# Designing a minibinder for the NADH:ubiquinone oxidoreductase 30kDa subunit domain

The target is an NADH:ubiquinone oxidoreductase 30kDa subunit domain-containing protein from Desulfovibrionaceae.

Target sequence: MFANEQAVSVDTLIPECQKRFDEGLRLVGVSVVELKKDDAFDLLYHFDKDLELSHLRLTVPRLEPVPSISGVYFPALLYENEIKDQFGVNFQNILIDFGCTLYLEPEVVKSPFCTFTYVKKEKGKEEA

Starting binder: MSEEELRKLVRKAIRLFRKYRKQGYSLYDIQIRVANELKEEFGIDDYYMYNGIKDFVWALYNR

Predicted complex (target, then binder):
Amino acid sequence: MFANEQAVSVDTLIPECQKRFDEGLRLVGVSVVELKKDDAFDLLYHFDKDLELSHLRLTVPRLEPVPSISGVYFPALLYENEIKDQFGVNFQNILIDFGCTLYLEPEVVKSPFCTFTYVKKEKGKEEA
Amino acid sequence: MSEEELRKLVRKAIRLFRKYRKQGYSLYDIQIRVANELKEEFGIDDYYMYNGIKDFVWALYNR
Repeated sequence: MFANEQAVSVDTLIPECQKRFDEGLRLVGVSVVELKKDDAFDLLYHFDKDLELSHLRLTVPRLEPVPSISGVYFPALLYENEIKDQFGVNFQNILIDFGCTLYLEPEVVKSPFCTFTYVKKEKGKEEA
Repeated sequence: MSEEELRKLVRKAIRLFRKYRKQGYSLYDIQIRVANELKEEFGIDDYYMYNGIKDFVWALYNR
């Protein structure tokens, strides 16, 4: 738990992010912790202003839809795509969902939650 | 901006980032170069996108 942390729900996440954007806070990261015992995720949204960190914490069941904050903070599309590709968090309305191809050039699938198979050169991934 | 144009913007941001990082530019210089090139190419004129691109580059740099 961080000293400047606020718990949010899926219904309050975007309003709380919008408030921070309007106040001039910068989004500096999104972290995920898989809570396997509870079949859930802890999502942490990290903000900075004048070297003062603050955090929003969202705990959701594994399959619960999580609204994307990429419409409020453009960089979130990077963090959310990574988390979706690596952990399978059910983000909704990410500005652009790259479907596991965000970093790839060529289009090679290397993530555990990618079911896309390109049979010409690579074997399918273990998660499929 | 269309979804297709936004996809091109993001892919180019990553490609430019990798190019300038290999060339030894500082984080600040990469942020400015990438944001300005994308601003010019894609016609960006709002704060959300322009500063968002700089923060996106910052995020890439810290990976």

All structures and binding effects described here are computed predictions, not laboratory measurements.

1. Which binds more strongly, the starting design or its L60Q variant? Prediction: the starting design. L60, in the binder's third helix, rests against target L78 and Y103, while glutamine only grazes them. A polar amide is probably a poor partner for these greasy side chains.

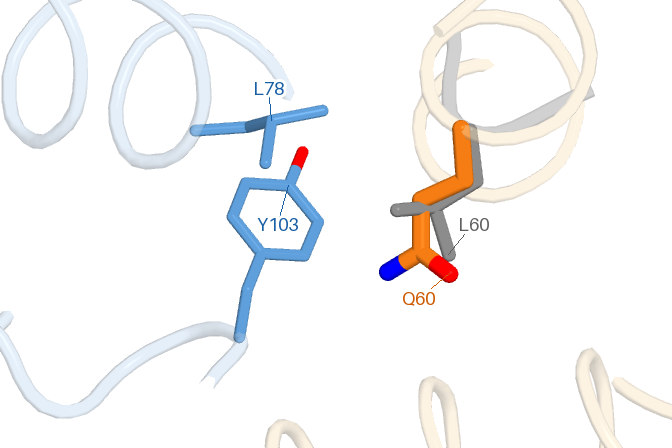
L60Q beside target L78 and Y103, with the old side chain in gray, the new one in orange and target residues in blue. Dashes in these pictures mark polar contacts in a single prediction; only those that persist from model to model count as bonds in the text.

2. Does L9D raise binding? Prediction: no, it lowers it sharply. L9, in the binder's first helix, only brushes target F74, and aspartate makes no lasting contact. So small a loss hardly explains the drop; the new charge may disturb the binder's own packing.

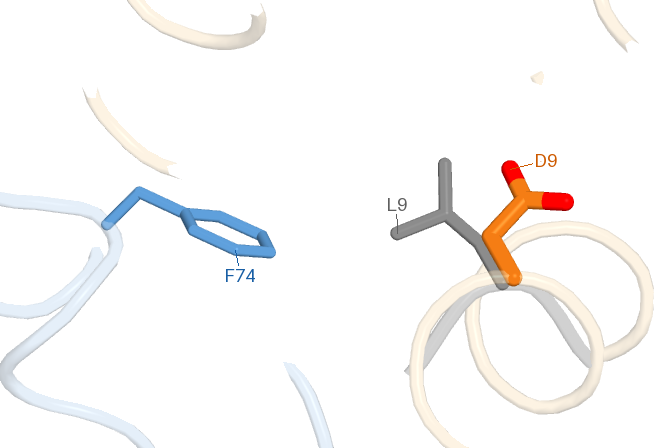
L9D near target F74.

3. Which way does Y48R+R63T shift affinity? Prediction: steeply downward. In the binder's third helix, Y48 lies along target G71 through F74 and hydrogen-bonds to the S70 backbone, whereas arginine reaches only target F21. At the binder's tail, threonine trades a salt bridge with target E82 for a hydrogen bond to Y103. Either substitution could be responsible.

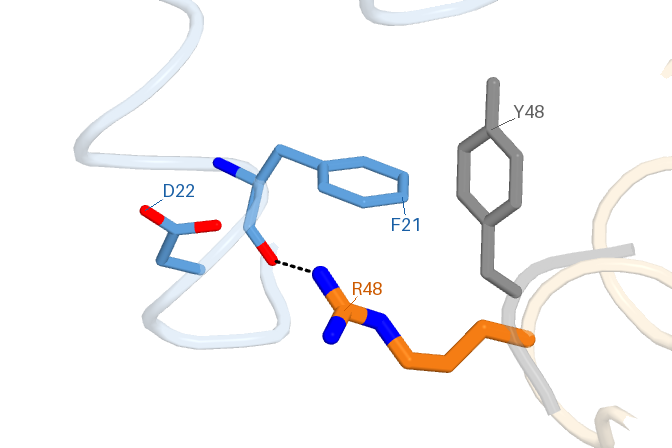
Y48R near target F21 and D22, with the old binder laid onto the new pose.

4. Is Y48W+R63I or the starting design the stronger binder? Prediction: the variant appears stronger. W48 spreads its larger ring over target F21, G71, V72 and F74 and hydrogen-bonds to the V72 backbone. I63 gives up the salt bridge and sits against target L78 and Y79. This comparison cannot divide the credit, and both substitutions enter the working design.

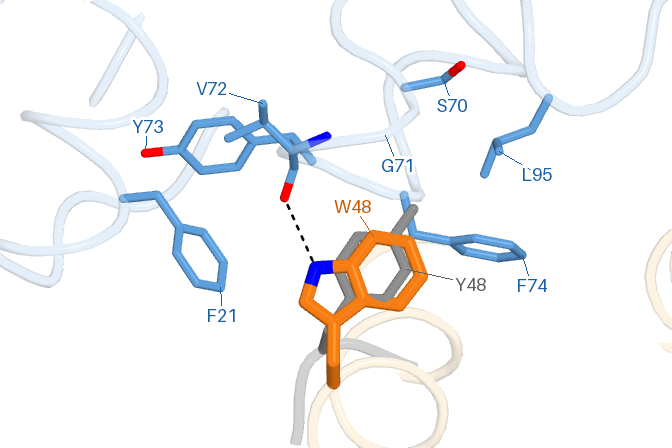
Y48W among target F21, S70 through F74, and L95.

5. Does the reversal W48Y strengthen binding? Prediction: no, it weakens it greatly. Tyrosine still covers target F21 and G71 through F74, but its hydrogen bond goes to the backbone of S70 instead of V72. With binder I63 held constant, this isolates the value of tryptophan, whose broader ring and differently placed donor probably fit better.

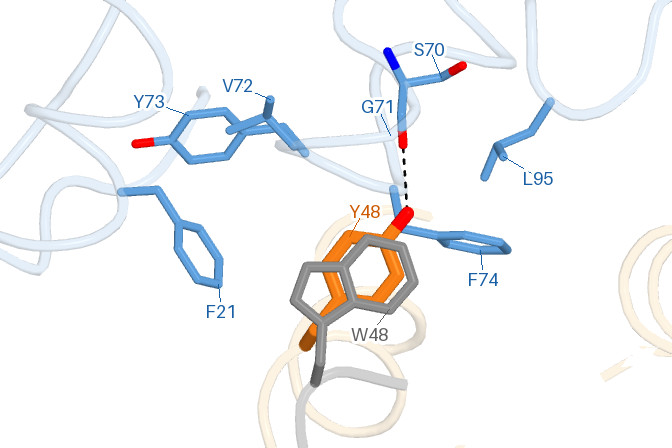
W48Y among target F21, S70 through F74, and L95.

6. In which direction does L6M+R18E move affinity? Prediction: it likely drops. Both positions are in the binder's first helix. Methionine keeps leucine's contacts with target F74 and I96. Glutamate loses arginine's hydrogen bond to the target Y103 backbone and brings a negative charge near target E105. Repulsion is a plausible cause, though neither substitution is tested alone.

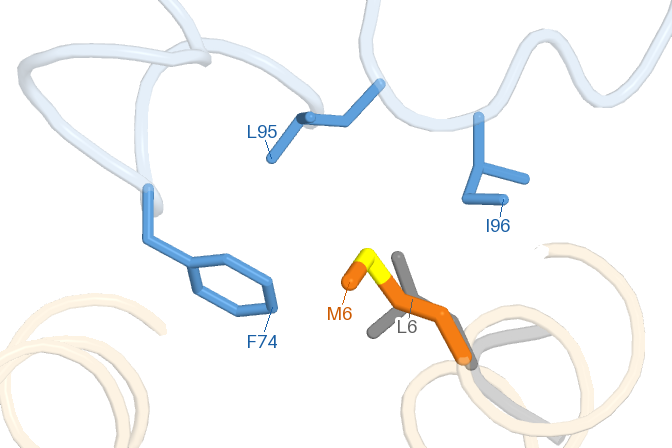
L6M beside target F74, L95 and I96.

7. Which holds the target more tightly, W48K or the working design? Prediction: the working design, by a wide margin. Lysine keeps only target F21, losing G71, V72, F74 and the backbone hydrogen bond. A flexible, charged chain seems unable to replace a flat ring here.

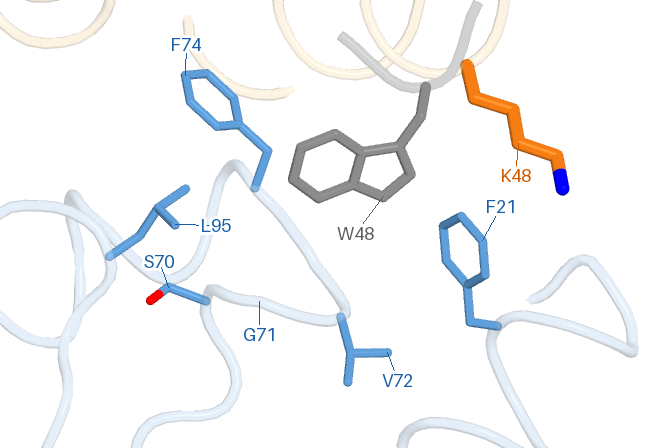
W48K among target F21, S70, G71, V72, F74 and L95.

8. Does I53W+I63N improve binding? Prediction: no, it looks far worse. Beforehand, I53 in the binder's third helix skims target F74, and I63 meets target L78 and Y79. The variant cannot be placed reliably on the target, so its contacts are unknown. Crowding by tryptophan and a more polar tail are only possible explanations.

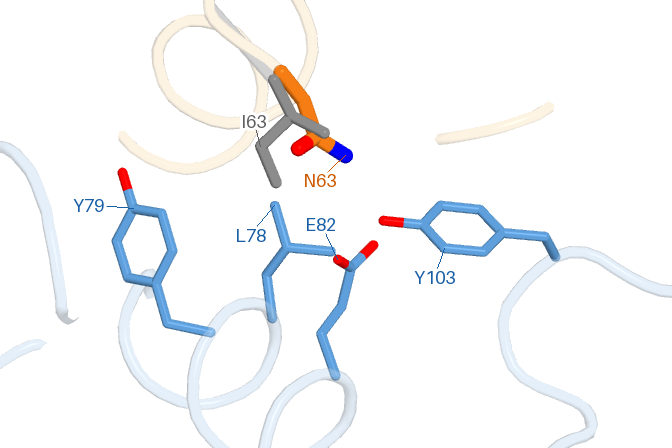
I63N near target L78, Y79, E82 and Y103, with the variant laid onto the earlier design's pose.

9. Where does I53L+F56W take affinity? Prediction: a long way down. L53 now presses on target F74, while W56, a helical turn away, gains target P75 but loses L77. Binder V10 also loses target L77, and binder W48 and D55 lose target G71 and R26, respectively. The bulkier ring may wedge the surfaces apart, but the two effects are not separated.

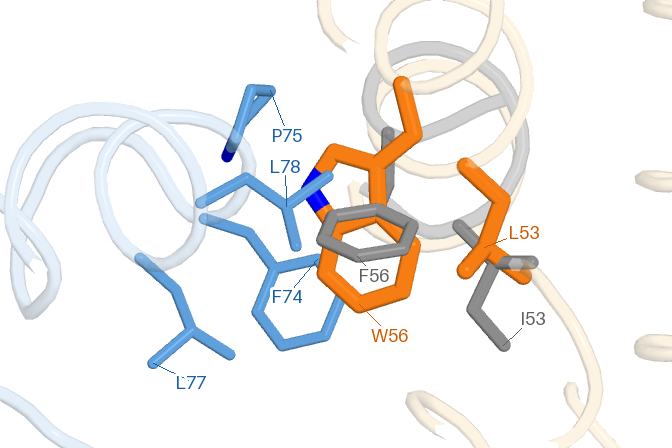
I53L+F56W beside target F74, P75, L77 and L78.

10. How does G52L rank against the working design? Prediction: the working design binds more strongly. Leucine adds packing from the third helix onto target F21, F74 and P75, where glycine makes little contact. Meanwhile, binder R7 leaves target D97 and F98 for L95, and binder L6 loses target I96. Filling this space may nudge the first helix out of place.

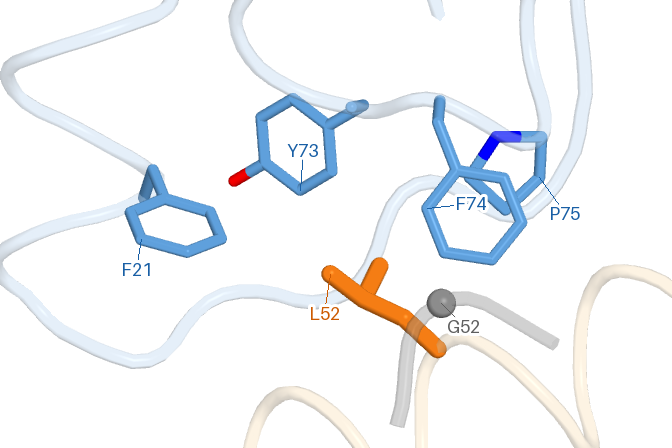
G52L beside target F21, Y73, F74 and P75.

11. Does M49L raise binding? Prediction: it does. Both side chains reach from the third helix to target F74, so the contacts do not explain the gain. Leucine is less flexible and may cost less to hold in place. M49L joins the working design.

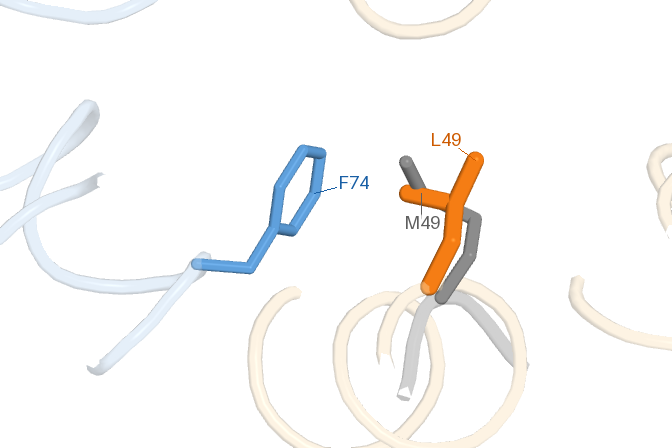
M49L beside target F74.

12. Which way does R11K+W48K shift affinity? Prediction: sharply downward. In the first helix, K11 still lies on target F98 and hydrogen-bonds to the T101 backbone, exchanging a second bond to T101 for one to the L102 backbone. K48 again retains only target F21. Given its showing alone in variant 7, W48K is the likelier cause.

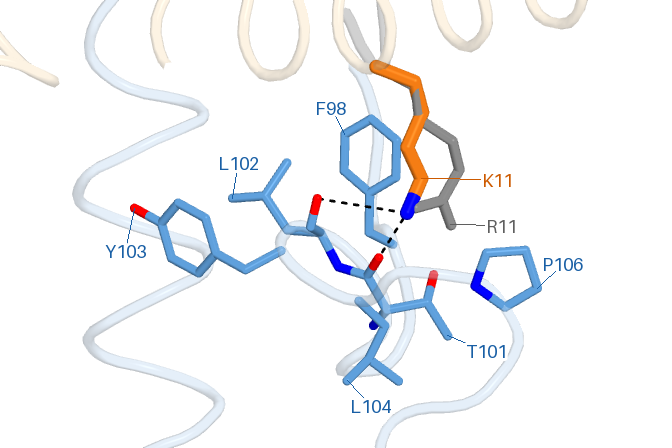
R11K near target F98, T101 through L104, and P106.

13. Which binds more strongly, E3M or the working design? Prediction: the working design, by far. E3, near the start of the binder's first helix, leans on target I96, while methionine scarcely reaches L95 or I96. That modest change does not account for so large a loss.

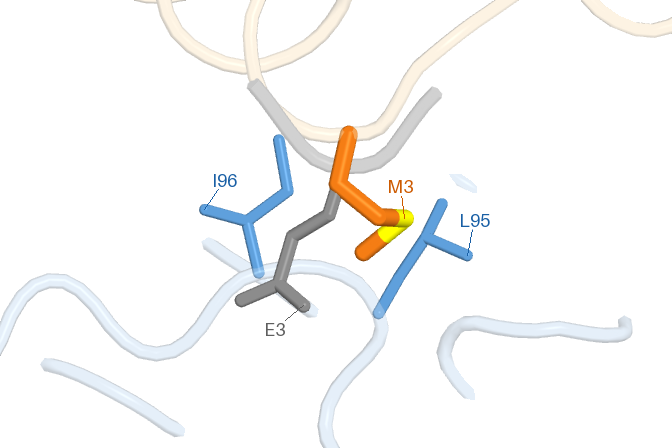
E3M near target L95 and I96.

14. Does F56L tighten binding? Prediction: no, binding is about flat. Leucine keeps the contacts with target F74, L77 and L78 and adds P75. This patch seems to need a hydrophobic side chain of suitable size, not necessarily a ring. The working design keeps F56.

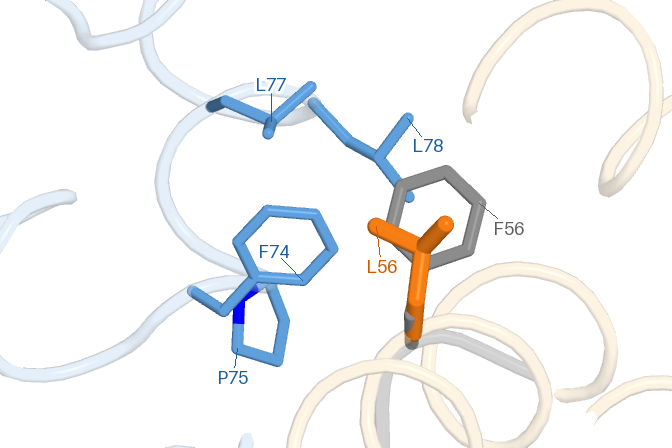
F56L beside target F74, P75, L77 and L78.

15. In which direction does I63Y move affinity? Prediction: downward. In the working design, the terminal isoleucine touches only target L78, and tyrosine extends to Y79 and E82 as well. The wider contact brings no benefit, and the reason for the loss is unclear.

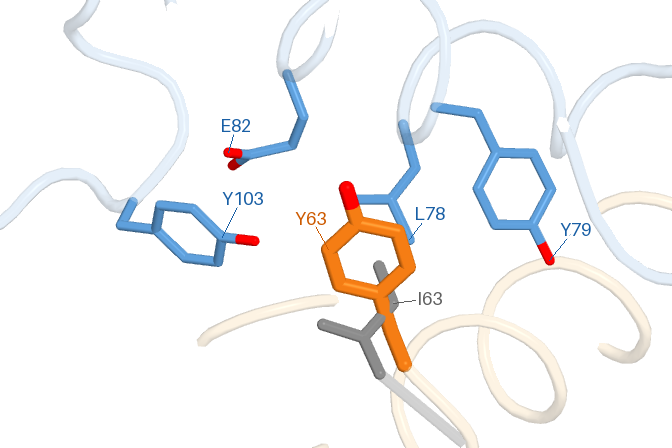
I63Y near target L78, Y79, E82 and Y103.

16. Is L6P or the working design the stronger binder? Prediction: the working design is much stronger. L6 nestles among target F74, L95 and I96, of which proline keeps only I96. Proline also lacks the backbone hydrogen-bond donor that a helix uses, so it may distort the first helix.

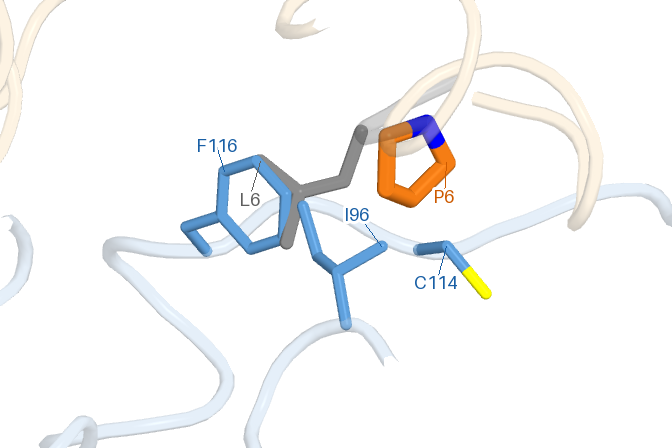
L6P with target I96, C114 and F116, with the old binder laid onto the new pose.

17. Does W48I increase binding? Prediction: no, it reduces it greatly. Isoleucine only skims target F21, losing the rest of tryptophan's packing and its hydrogen bond. Binder R7 and I14 also lose target D97 and Y103, respectively. Hydrophobicity alone appears insufficient at position 48.

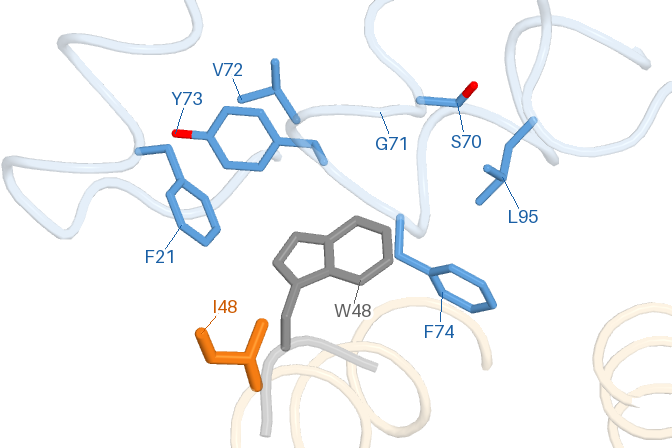
W48I among target F21, S70 through F74, and L95.

18. Which way does E3Y+R11Y shift affinity? Prediction: neither way; it is likely about unchanged. Y3 keeps target I96, and Y11 keeps target F98 and a hydrogen bond to T101, though not the one to its backbone. Neither original charge looks essential, but opposing effects could cancel. The working design stays as it is.

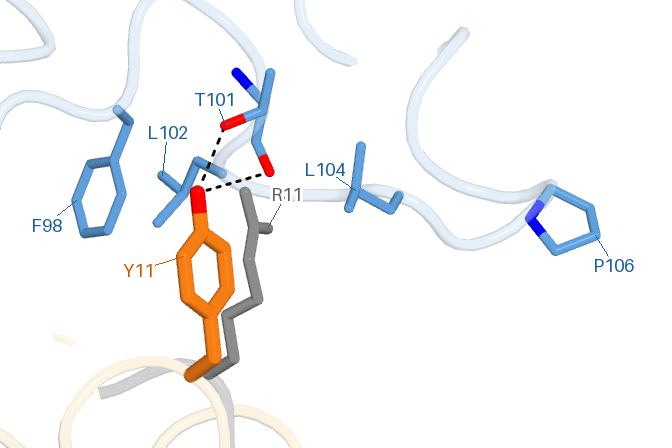
R11Y near target F98, T101, L102, L104 and P106.

19. How does L6D rank against the working design? Prediction: the working design binds far more strongly. Like proline, aspartate retains target I96 but loses F74 and L95. A short, charged side chain probably fills this oily site poorly and is costly to remove from water.

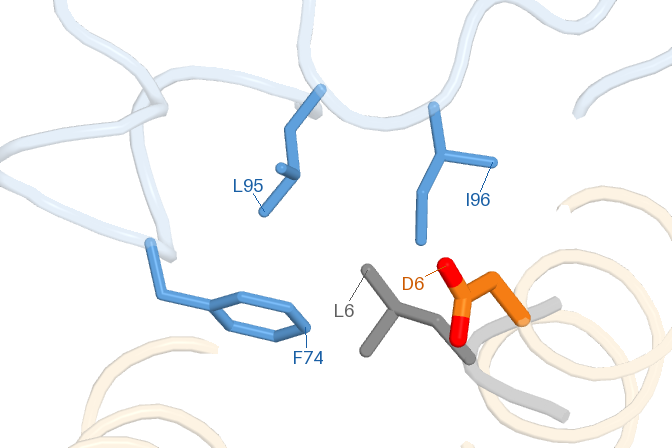
L6D beside target F74, L95 and I96.

The best design is variant 11, which carries Y48W+M49L+R63I. It is predicted to bind far better than the start, and its interface is modelled with confidence.

Final binder: MSEEELRKLVRKAIRLFRKYRKQGYSLYDIQIRVANELKEEFGIDDYWLYNGIKDFVWALYNI

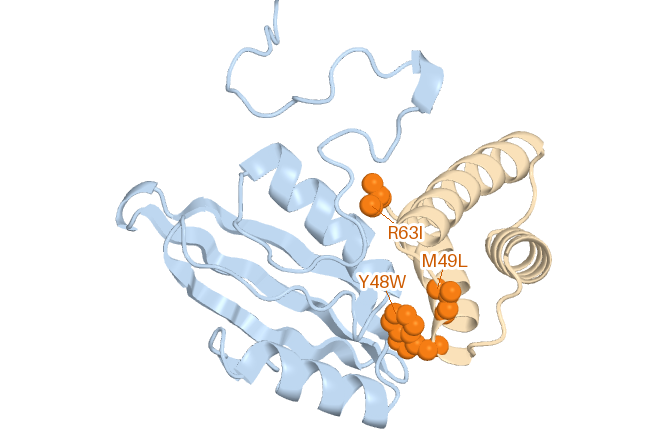
The final complex, with the target in pale blue, the binder in pale orange and the side chains that differ from the start as orange spheres.

So what does this target want from a binder? The predictions favor closely fitted hydrophobic side chains around target F74. The clearest preference is tryptophan at binder position 48, spanning target F21 and F74 while hydrogen-bonding to the V72 backbone. Along the same helix, they favor leucine over methionine at 49, glycine over leucine at 52, phenylalanine or leucine at 56, and leucine over glutamine at 60. At 63, isoleucine fares better than tyrosine, though it is never compared alone with the original arginine.

On the binder's first helix, the predictions favor leucine at 6, against target F74, L95 and I96, and at 9. The best design also keeps E3 against target I96, and R11 and R18 as hydrogen-bond donors to target T101 and Y103, although tyrosines at 3 and 11 are tolerated together.

The predictions argue against tyrosine, lysine or isoleucine at binder position 48, aspartate at 6 or 9, proline at 6 and methionine at 3. Less certainly, they disfavor tryptophan at 56 and a negative charge near target E105. Extra bulk also calls for care: at binder positions 52 and 63, a larger side chain touches more of the target yet lowers predicted affinity.